Biochemist: The target is acetoacetate decarboxylase from Pseudonocardiaceae: MSSPQPPRPLPATPDTTPEHGMSDHALSEYPPAPWRLTADAYLSLWTVPVADLSRLPAGERPVTVGGTAFVATAWFDYLPSGQMSYHELLSAVVVRSGLTPTATITEIWVDSPASKAGGRNLWAIPKELADLEFAHGRGFNATAVAAGAGAPAGEGVAGGEGVAGGDWIATAAFSPRPALPARVPASFAIRQESAGGPLTSAVRSSAKPGAATAAWNINPHGPLGYLAGRTPMFSAHLSGARIRFGG

The starting binder is a nanobody: EVQLVESGGGLVQPGGSLTLSCAASGFSIKYINMAWYRQAPGKKRELVAGITDGGSTKYMDSVKGRFTISRDNAKNSVYLQMNSLRAEDTAVYYCATNKGYNPALRFRASRVALWGQGTLVTVSS

Predicted structure:
């Protein structure tokens, strides 16, 4: 019986990550651009009056039809076969940008600190941490809860609140139909505000798409609250997506 | 194809030591949380130890001080050093990848994205 001696672990790193700006010269915590990821994804497209958008970036003009904008929401289950494996929920507004299909991500949550740091630093994508729970069965179910705002706030917080935790963001249930057997490519851009001006990042992907129906429950007081009570115009899933982000 | 392959299981006397190894192939563990779980006959699969991509560790209470999880990203491998083994440590041990940042949730079995095939550890005189 051969028992290799494992290396002694380095001193345990505290569970606090160096996500503050003073460590910009620290060791990389995420892969360099471009990222090559694989995923199963579940998405919905919404029509929303422009006046009801909760966040309209300065200088961005949404694509509109009759005063109505288009919002995409998507759950991504990033698989170990890609460079990183984590869960993601995002919302994005389809924006005007010449001939290239372009969206601005307005809200995005991940459960990977590396993905948060890399998305923010490489592409100005405004990732926040959340607890994301995905369940696969006959369909797909997902839940997103914001990162704990109940961490001790000190003076003003009542001590009787029990377990700290953030507020719920959304849940969804998708009933996917079988995906097409053929891969479909898609190329588009993500444009974000950054300290140095607008930053446009290319996304090249392929996946096996399928139709789906979706039921969403959205916290009307949460960051996606402008979608609460609406019904998506279209829902789909993307099977075996291969995604090249940022290059 | 992606897989996790455990090795190093076997028969050992109580009080003995054993090192389990888990080699990942088809993907890199560098940015992924890794864990060891075990399942004794008739029992639920339970977390033994977890290690985040940043090196933070978690242990079930009954193994603290006896077991050490480590990772070697250059070798794309995770290890479990098991010392002072007891009869109740007898189980099939599984290597796994886990998703999530929250220490309360991230090493739940429901957060496992990929399981290994398992390696049997038997502690018996």
């Amino acid at each position: 019986m051969s028992s290799p001696q494992p290396p002694r672990p380095l001193p345990a790193t505290p569970d606090t990550t160096p996500e503050h700006g003073m460590s910009d010269h620290a060791l990389s915590e995420y892969p360099p651009a471009p990222w090559r990821l694989t995923a199963d994804a579940y998405l919905s497209l919404w029509t929303v009056p422009v006046a009801d958008l909760s966040r309209l970036p300065a200088g961005e003009r949404p694509v509109t039809v009759g005063g109505t904008a288009f919002v995409a929401t998507a759950w991504f289950d990033y698989l170990p076969s890609g460079q990183m494996s984590y869960h993601e929920l995002l919302s994005a507004v389809v924006v005007r940008s010449g001939l290239t299909p372009t969206a601005t991500i307005t809200e995005i949550w991940v459960d990977s600190p590396a993905s948060k740091a890399g998305g923010r630093n490489l592409w100005a994508i405004p990732k926040e941490l959340a607890d994301l729970e995905f369940a696969h069965g006959r369909g797909f179910n997902a839940t997103a809860v914001a990162a704990g705002a109940g961490a001790p706030a000190g003076e003003g917080v009542a001590g009787g609140e029990g377990v700290a935790g953030g507020d719920w963001i959304a849940t969804a249930a998708f009933s996917p139909r079988p995906a097409l057997p053929a891969r479909v490519p898609a190329s588009f851009a993500i444009r974000q505000e950054s300290a140095g001006g607008p930053l446009t990042s290319a996304v090249r992907s392929s996946a096996k798409p399928g139709a789906a129906t979706a039921a969403w429950n959205i916290n009307p007081h949460g960051p996606l609250g402008y979608l609460a009570g609406r019904t998506p115009m279209f829902s789909a899933h993307l099977s075996g997506a291969r995604i090249r982000f940022g290059g | 194809e992606v897989q996790l392959v455990e090795s190093g299981g076997g028969l050992v006397q109580p009080g003995g030591s054993l090192t389990l190894s888990c080699a990942a192939s088809g993907f890199s563990i560098k940015y992924i949380n890794m864990a060891w779980y075990r399942q004794a006959p008739g029992k639920k699969r339970e977390l033994v130890a977890g290690i985040t991509d940043g090196g933070s560790t978690k242990y079930m209470d009954s193994v603290k001080g006896r077991f050490t999880i480590s990772r070697d990203n250059a070798k794309n491998s995770v290890y479990l050093q098991m010392n002072s083994l007891r009869a109740e440590d007898t189980a099939v041990y599984y290597c796994a990848t886990n998703k999530g940042y929250n220490p309360a949730l991230r090493f739940r079995a429901s957060r496992v994205a990929l399981w290994g095939q398992g390696t049997l550890v038997t502690v018996s005189s």

Where does it sit?

Structural biologist: Its CDR1 lies against target loops around Tyr30 and Pro80, while CDR3 reaches an acidic surface formed by target Asp77, Asp111, Asp131 and Glu133. Numbering runs sequentially along each chain. All structures and outcomes here are computed predictions, not measurements.

Biochemist: What does Y31P+P103K do?

Structural biologist: It is predicted to weaken binding greatly, leaving no reliable pose. In CDR1, Tyr31 rests against target Glu29, Tyr30, Pro31 and Met84 and hydrogen-bonds to Tyr30's backbone, whereas CDR3's Pro103 only grazes target Asp15. Losing the aromatic ring seems the likelier cause, though the substitutions aren't separated.

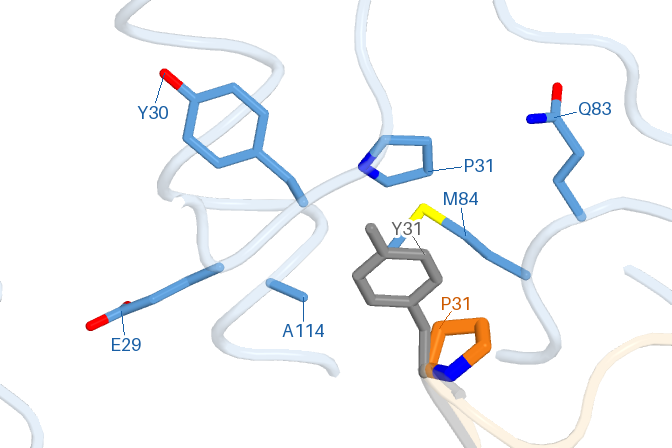
Y31P overlaid on the earlier pose, old side chain gray and new orange, with target Glu29, Tyr30, Pro31 and Met84 in blue. In every panel, a dashed line is a polar contact in that particular model; some don't hold up in repeat predictions, and the text doesn't count them.

Biochemist: And Y31N+I32F+G100Q+R111H?

Structural biologist: A far poorer predicted binder, with no dependable placement. It alters CDR1 packing at Tyr31 and Ile32 and enlarges binder Gly100 beside target Asp111. It also removes binder Arg111, whose salt bridges to target Asp111 and Glu133 a shorter, mostly neutral histidine would struggle to keep.

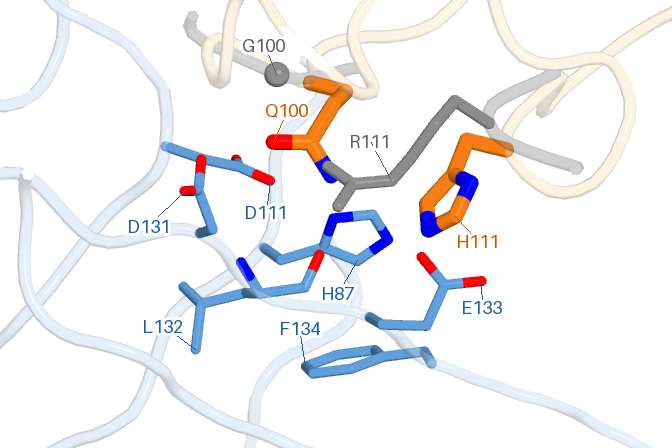
R111H and G100Q overlaid on the earlier pose, near target Asp111 and Glu133.

Biochemist: What about F27I+G100Y?

Structural biologist: Predicted binding weakens sharply, and the pose is uncertain. CDR1 loses the Phe27 ring that lay against target Pro80, and tyrosine may not fit where binder Gly100 skims target Asp111.

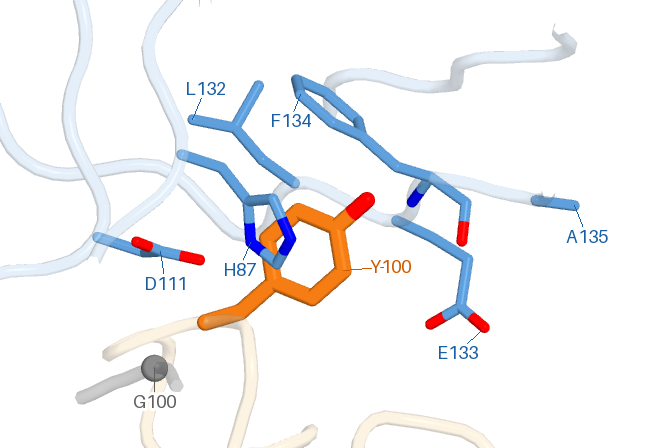
G100Y overlaid on the earlier pose, near target His87 and Asp111.

Biochemist: How does Y31H+Y101K fare?

Structural biologist: This mutant is a far poorer predicted binder and cannot be placed reliably. Besides Tyr31, it replaces CDR3's Tyr101, which pairs backbones with target Asp111 and nestles against it, Pro113, Leu129, Ala130 and Asp131. Lysine could keep the backbone bond but probably not the ring's broad packing.

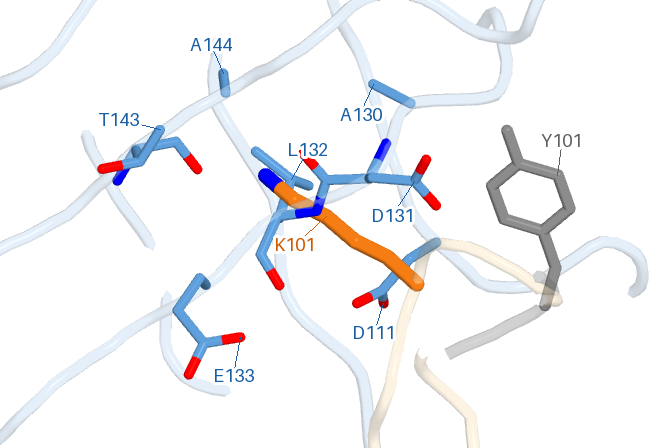
Y101K overlaid on the earlier pose, near target Asp111, Ala130 and Asp131.

Biochemist: And I32F alone?

Structural biologist: It is a better predicted binder and becomes the working design. Binder Ile32 touched only target Ser85; phenylalanine also reaches Pro80, Gln83 and Met84. The pose shifts and binder Phe27 leaves target Pro80, but the ring's wider coverage of this loop apparently outweighs that.

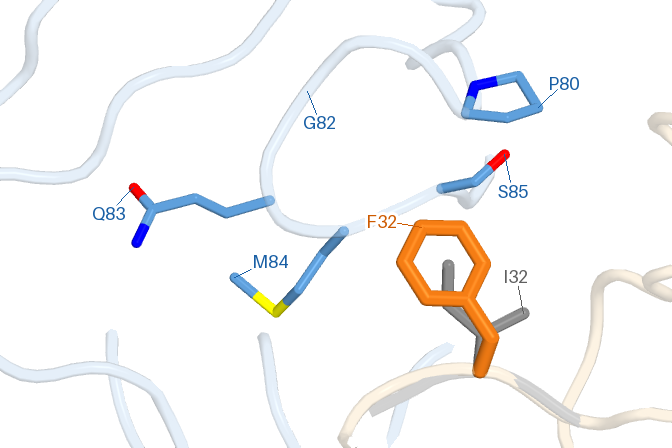
I32F near target Pro80, Gln83, Met84 and Ser85, with the old binder overlaid on the new pose.

Biochemist: What does adding G55S+L105K do?

Structural biologist: It is predicted to weaken binding. Position 55 in CDR2 has no stable contact either way. In CDR3, Lys105 keeps leucine's packing against target Asp131 and adds salt bridges to it and Glu133. However, binder Tyr101 loses its hydrogen bond and packing with that aspartate, which may offset the gain.

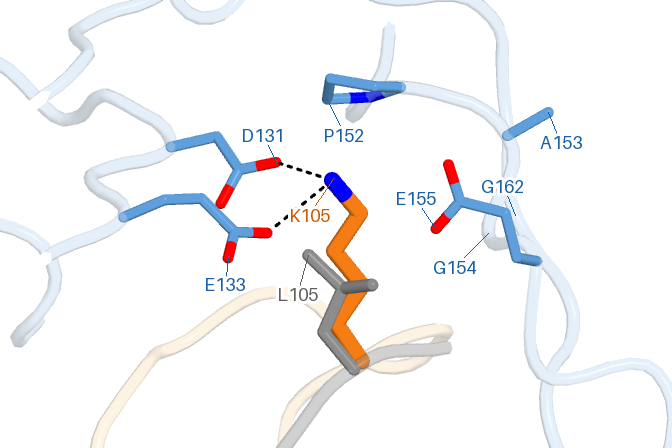
L105K near target Asp131 and Glu133.

Biochemist: And F32I+A104L+L105K+R106I?

Structural biologist: A poorer predicted binder. Back as isoleucine, binder residue 32 holds only target Pro80. In CDR3, positions 104 and 106 lose contact with target Gly162 and a faint touch on Glu19, respectively. Lys105 makes both salt bridges, while Tyr101 loses its bond to target Asp131. New contacts from binder Phe27 and Arg111 evidently don't compensate.

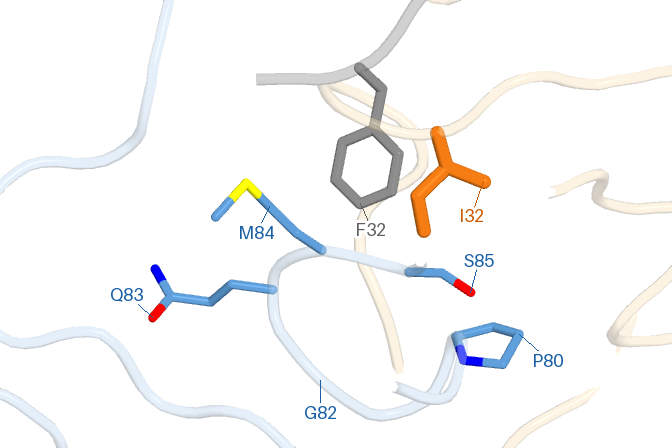
F32I near target Pro80, Gln83, Met84 and Ser85.

Biochemist: What about A104E+L105K?

Structural biologist: The pair is predicted to weaken binding. Binder Glu104 loses alanine's contact with target Gly162, while Lys105 forms a salt bridge to target Asp131. Binder Tyr101 gives up its bond to that aspartate, and Arg111 its links to target Asp111 and the Leu132 backbone.

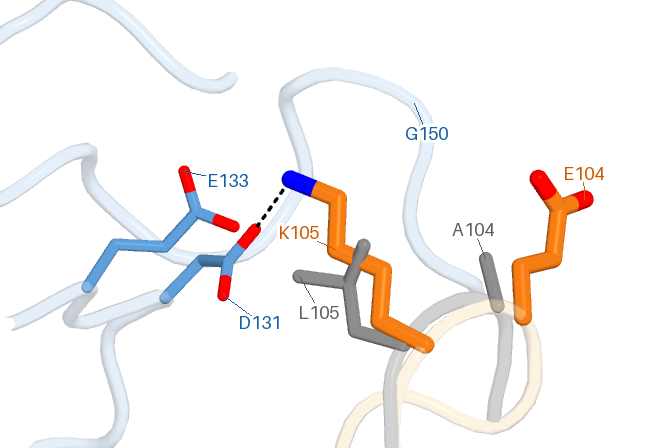
A104E+L105K near target Asp131 and Glu133, with the old binder overlaid on the new pose.

Biochemist: How does K30R+S56L+Y101H+F107L compare?

Structural biologist: It is a much poorer predicted binder, without a trustworthy pose. Binder Ser56 and Phe107 had little or no contact, so suspicion falls on shrinking the Tyr101 ring or disturbing the salt bridge from CDR1's Lys30 to target Glu29, although arginine keeps that charge.

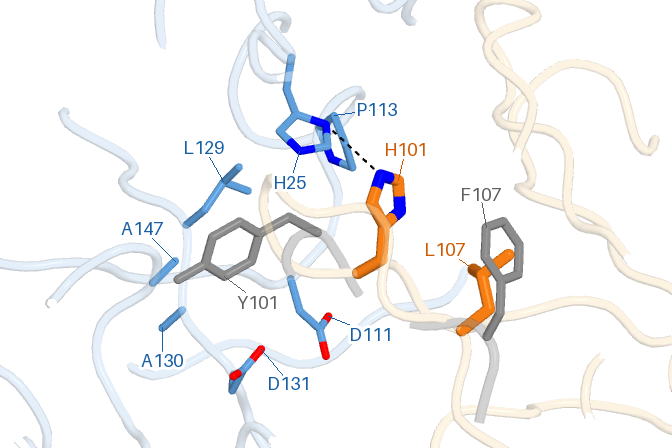
Y101H and F107L with target Asp111, Pro113, Leu129 and Asp131.

Biochemist: And Y59I+P103L?

Structural biologist: Predicted binding weakens. CDR2 position 59 stays off the target, and CDR3 position 103 trades a glancing contact with target Glu19 for one with Gly156. The pose moves, but the contacts don't explain the loss.

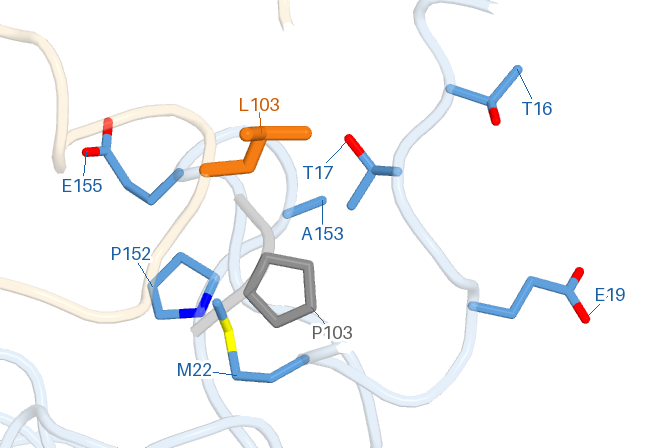
P103L near target Glu19, Met22 and Glu155.

Biochemist: What does Y31F+A113S do?

Structural biologist: It makes a poorer predicted binder. Binder Phe31 keeps tyrosine's packing partners, but CDR3's Ser113 only brushes target Pro80 and Ser85, where alanine sat against the proline. Binder Tyr101 also loses its bond to target Asp131. Polar serine may suit that proline less well, though the missing tyrosine hydroxyl could matter too.

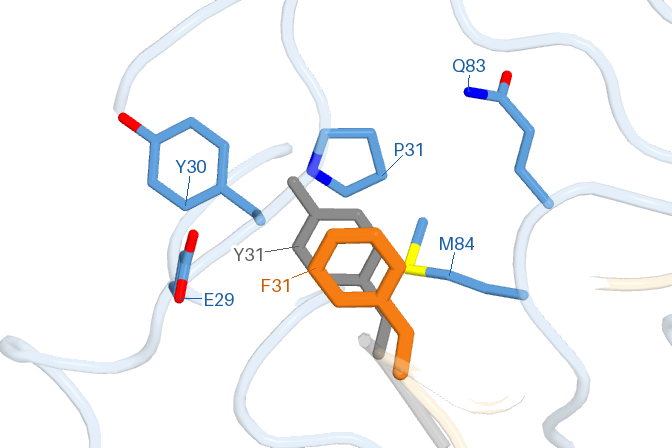
Y31F near target Glu29, Tyr30, Pro31 and Met84.

Biochemist: And N98A?

Structural biologist: Predicted binding is about the same, so the working design stays. Neither side chain at this CDR3 position steadily contacts the target, though neighbouring Lys99 loses its hydrogen bond to the target's Tyr78 backbone as the pose shifts.

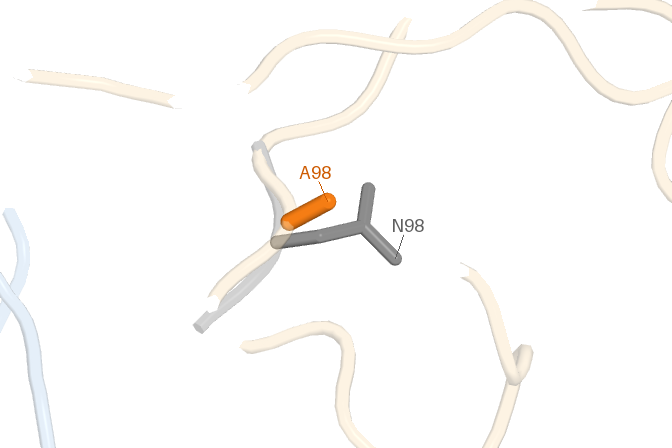
N98A with the old binder overlaid on the new pose and no target residue close enough to draw.

Biochemist: What about L105K by itself?

Structural biologist: It is predicted to weaken binding. Lysine adds salt bridges to target Asp131 and Glu133, but binder Tyr101 loses its bond to that aspartate, and binder Arg111 lets go of target Asp111 and the Leu132 backbone. A complementary charge can apparently cost more than it gains when it unsettles its neighbours.

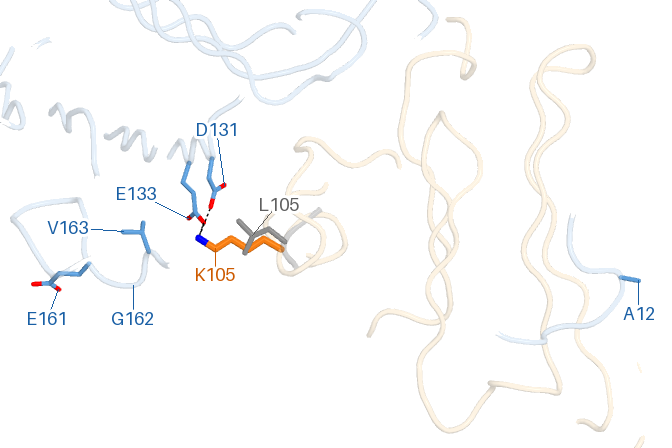
L105K near target Asp131, Glu133 and Gly162.

Biochemist: And K99R+A104E+L105K+A109V?

Structural biologist: This mutant is a better predicted binder, and all four substitutions enter the working design. In CDR3, Arg99 keeps lysine's salt bridge to target Asp77, its bond to Tyr78 and its packing, and adds a hydrogen bond to target His87. Binder Lys105 pairs with target Asp131, while Glu104 and Val109 have no lasting contact. Binder Tyr101 gains target Ala147, although Tyr101 and Arg111 lose their respective hydrogen bonds to target Asp131 and Leu132.

Since A104E+L105K alone was unfavorable, K99R or A109V presumably tips the balance. Arginine's broader hydrogen-bonding group makes it the likelier candidate.

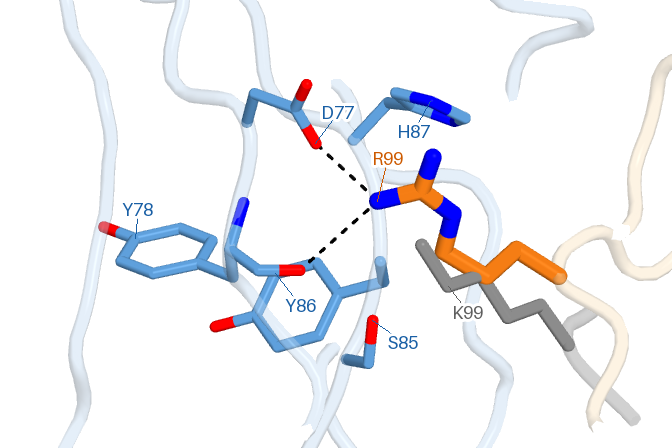
K99R near target Asp77, Tyr78 and His87.

Biochemist: What does G55S do here?

Structural biologist: It leaves predicted binding essentially unchanged and isn't kept. The pose shifts, but neither glycine nor serine at this CDR2 position engages the target.

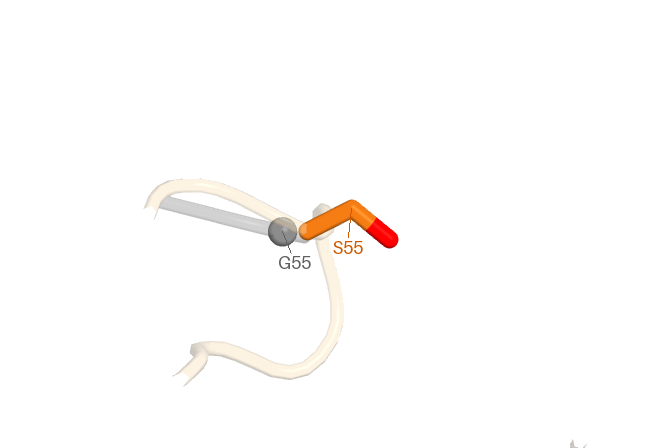
G55S, with no target residue close enough to draw.

Biochemist: And G55F+N98A?

Structural biologist: Together they are predicted to strengthen binding, and both are kept. Binder Phe55 just reaches target His20, unlike glycine, while position 98 still has no stable partner. Binder Arg111 regains its bond to the target's Leu132 backbone, and Arg99 stops packing against target Tyr86. The benefit may come through the shifted pose, but neither substitution can take sole credit.

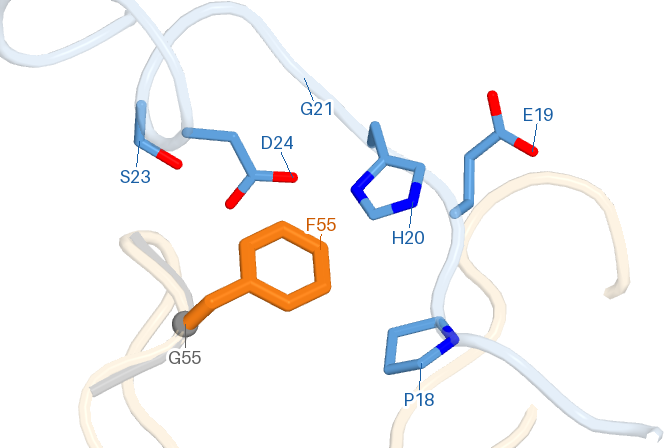
G55F near target Glu19 and His20, with the old binder overlaid on the new pose.

Biochemist: Which design is best overall?

Structural biologist: The one carrying I32F+G55F+N98A+K99R+A104E+L105K+A109V, a far better predicted binder than the start, with a confidently modelled interface: EVQLVESGGGLVQPGGSLTLSCAASGFSIKYFNMAWYRQAPGKKRELVAGITDGFSTKYMDSVKGRFTISRDNAKNSVYLQMNSLRAEDTAVYYCATARGYNPEKRFRVSRVALWGQGTLVTVSS

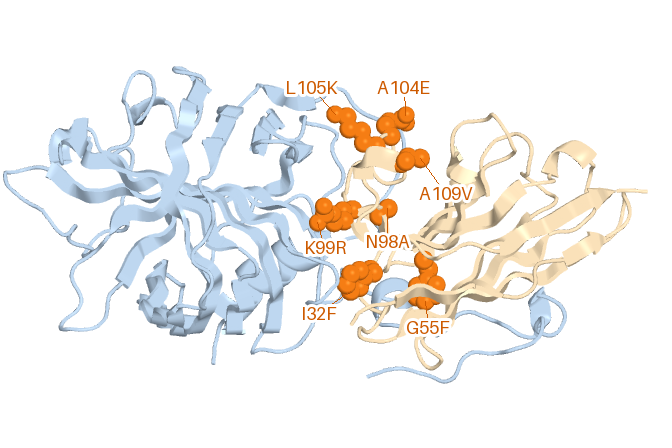
The final complex, target pale blue and binder pale orange, with side chains that differ from the start as orange spheres.

Biochemist: So what does this target want from a binder?

Structural biologist: The predictions favor aromatic rings on the binder: Tyr31 against target Tyr30 and Met84, Phe32 across the target's Pro80 to Ser85 loop, and Tyr101 beside target Pro113 and Leu129. Only Phe32's benefit is isolated. They also favor well-placed positive charges, with binder Lys30 at target Glu29, Arg99 at target Asp77, and Arg111 at target Asp111 and Glu133.

Mutants with several substitutions suggest keeping binder Gly100 and Ala113 and avoiding replacement of Tyr31 or Tyr101. The predictions also discourage adding charge merely because an acid is nearby: Lys105 remains in the best design, yet alone it weakens predicted binding despite its new salt bridges.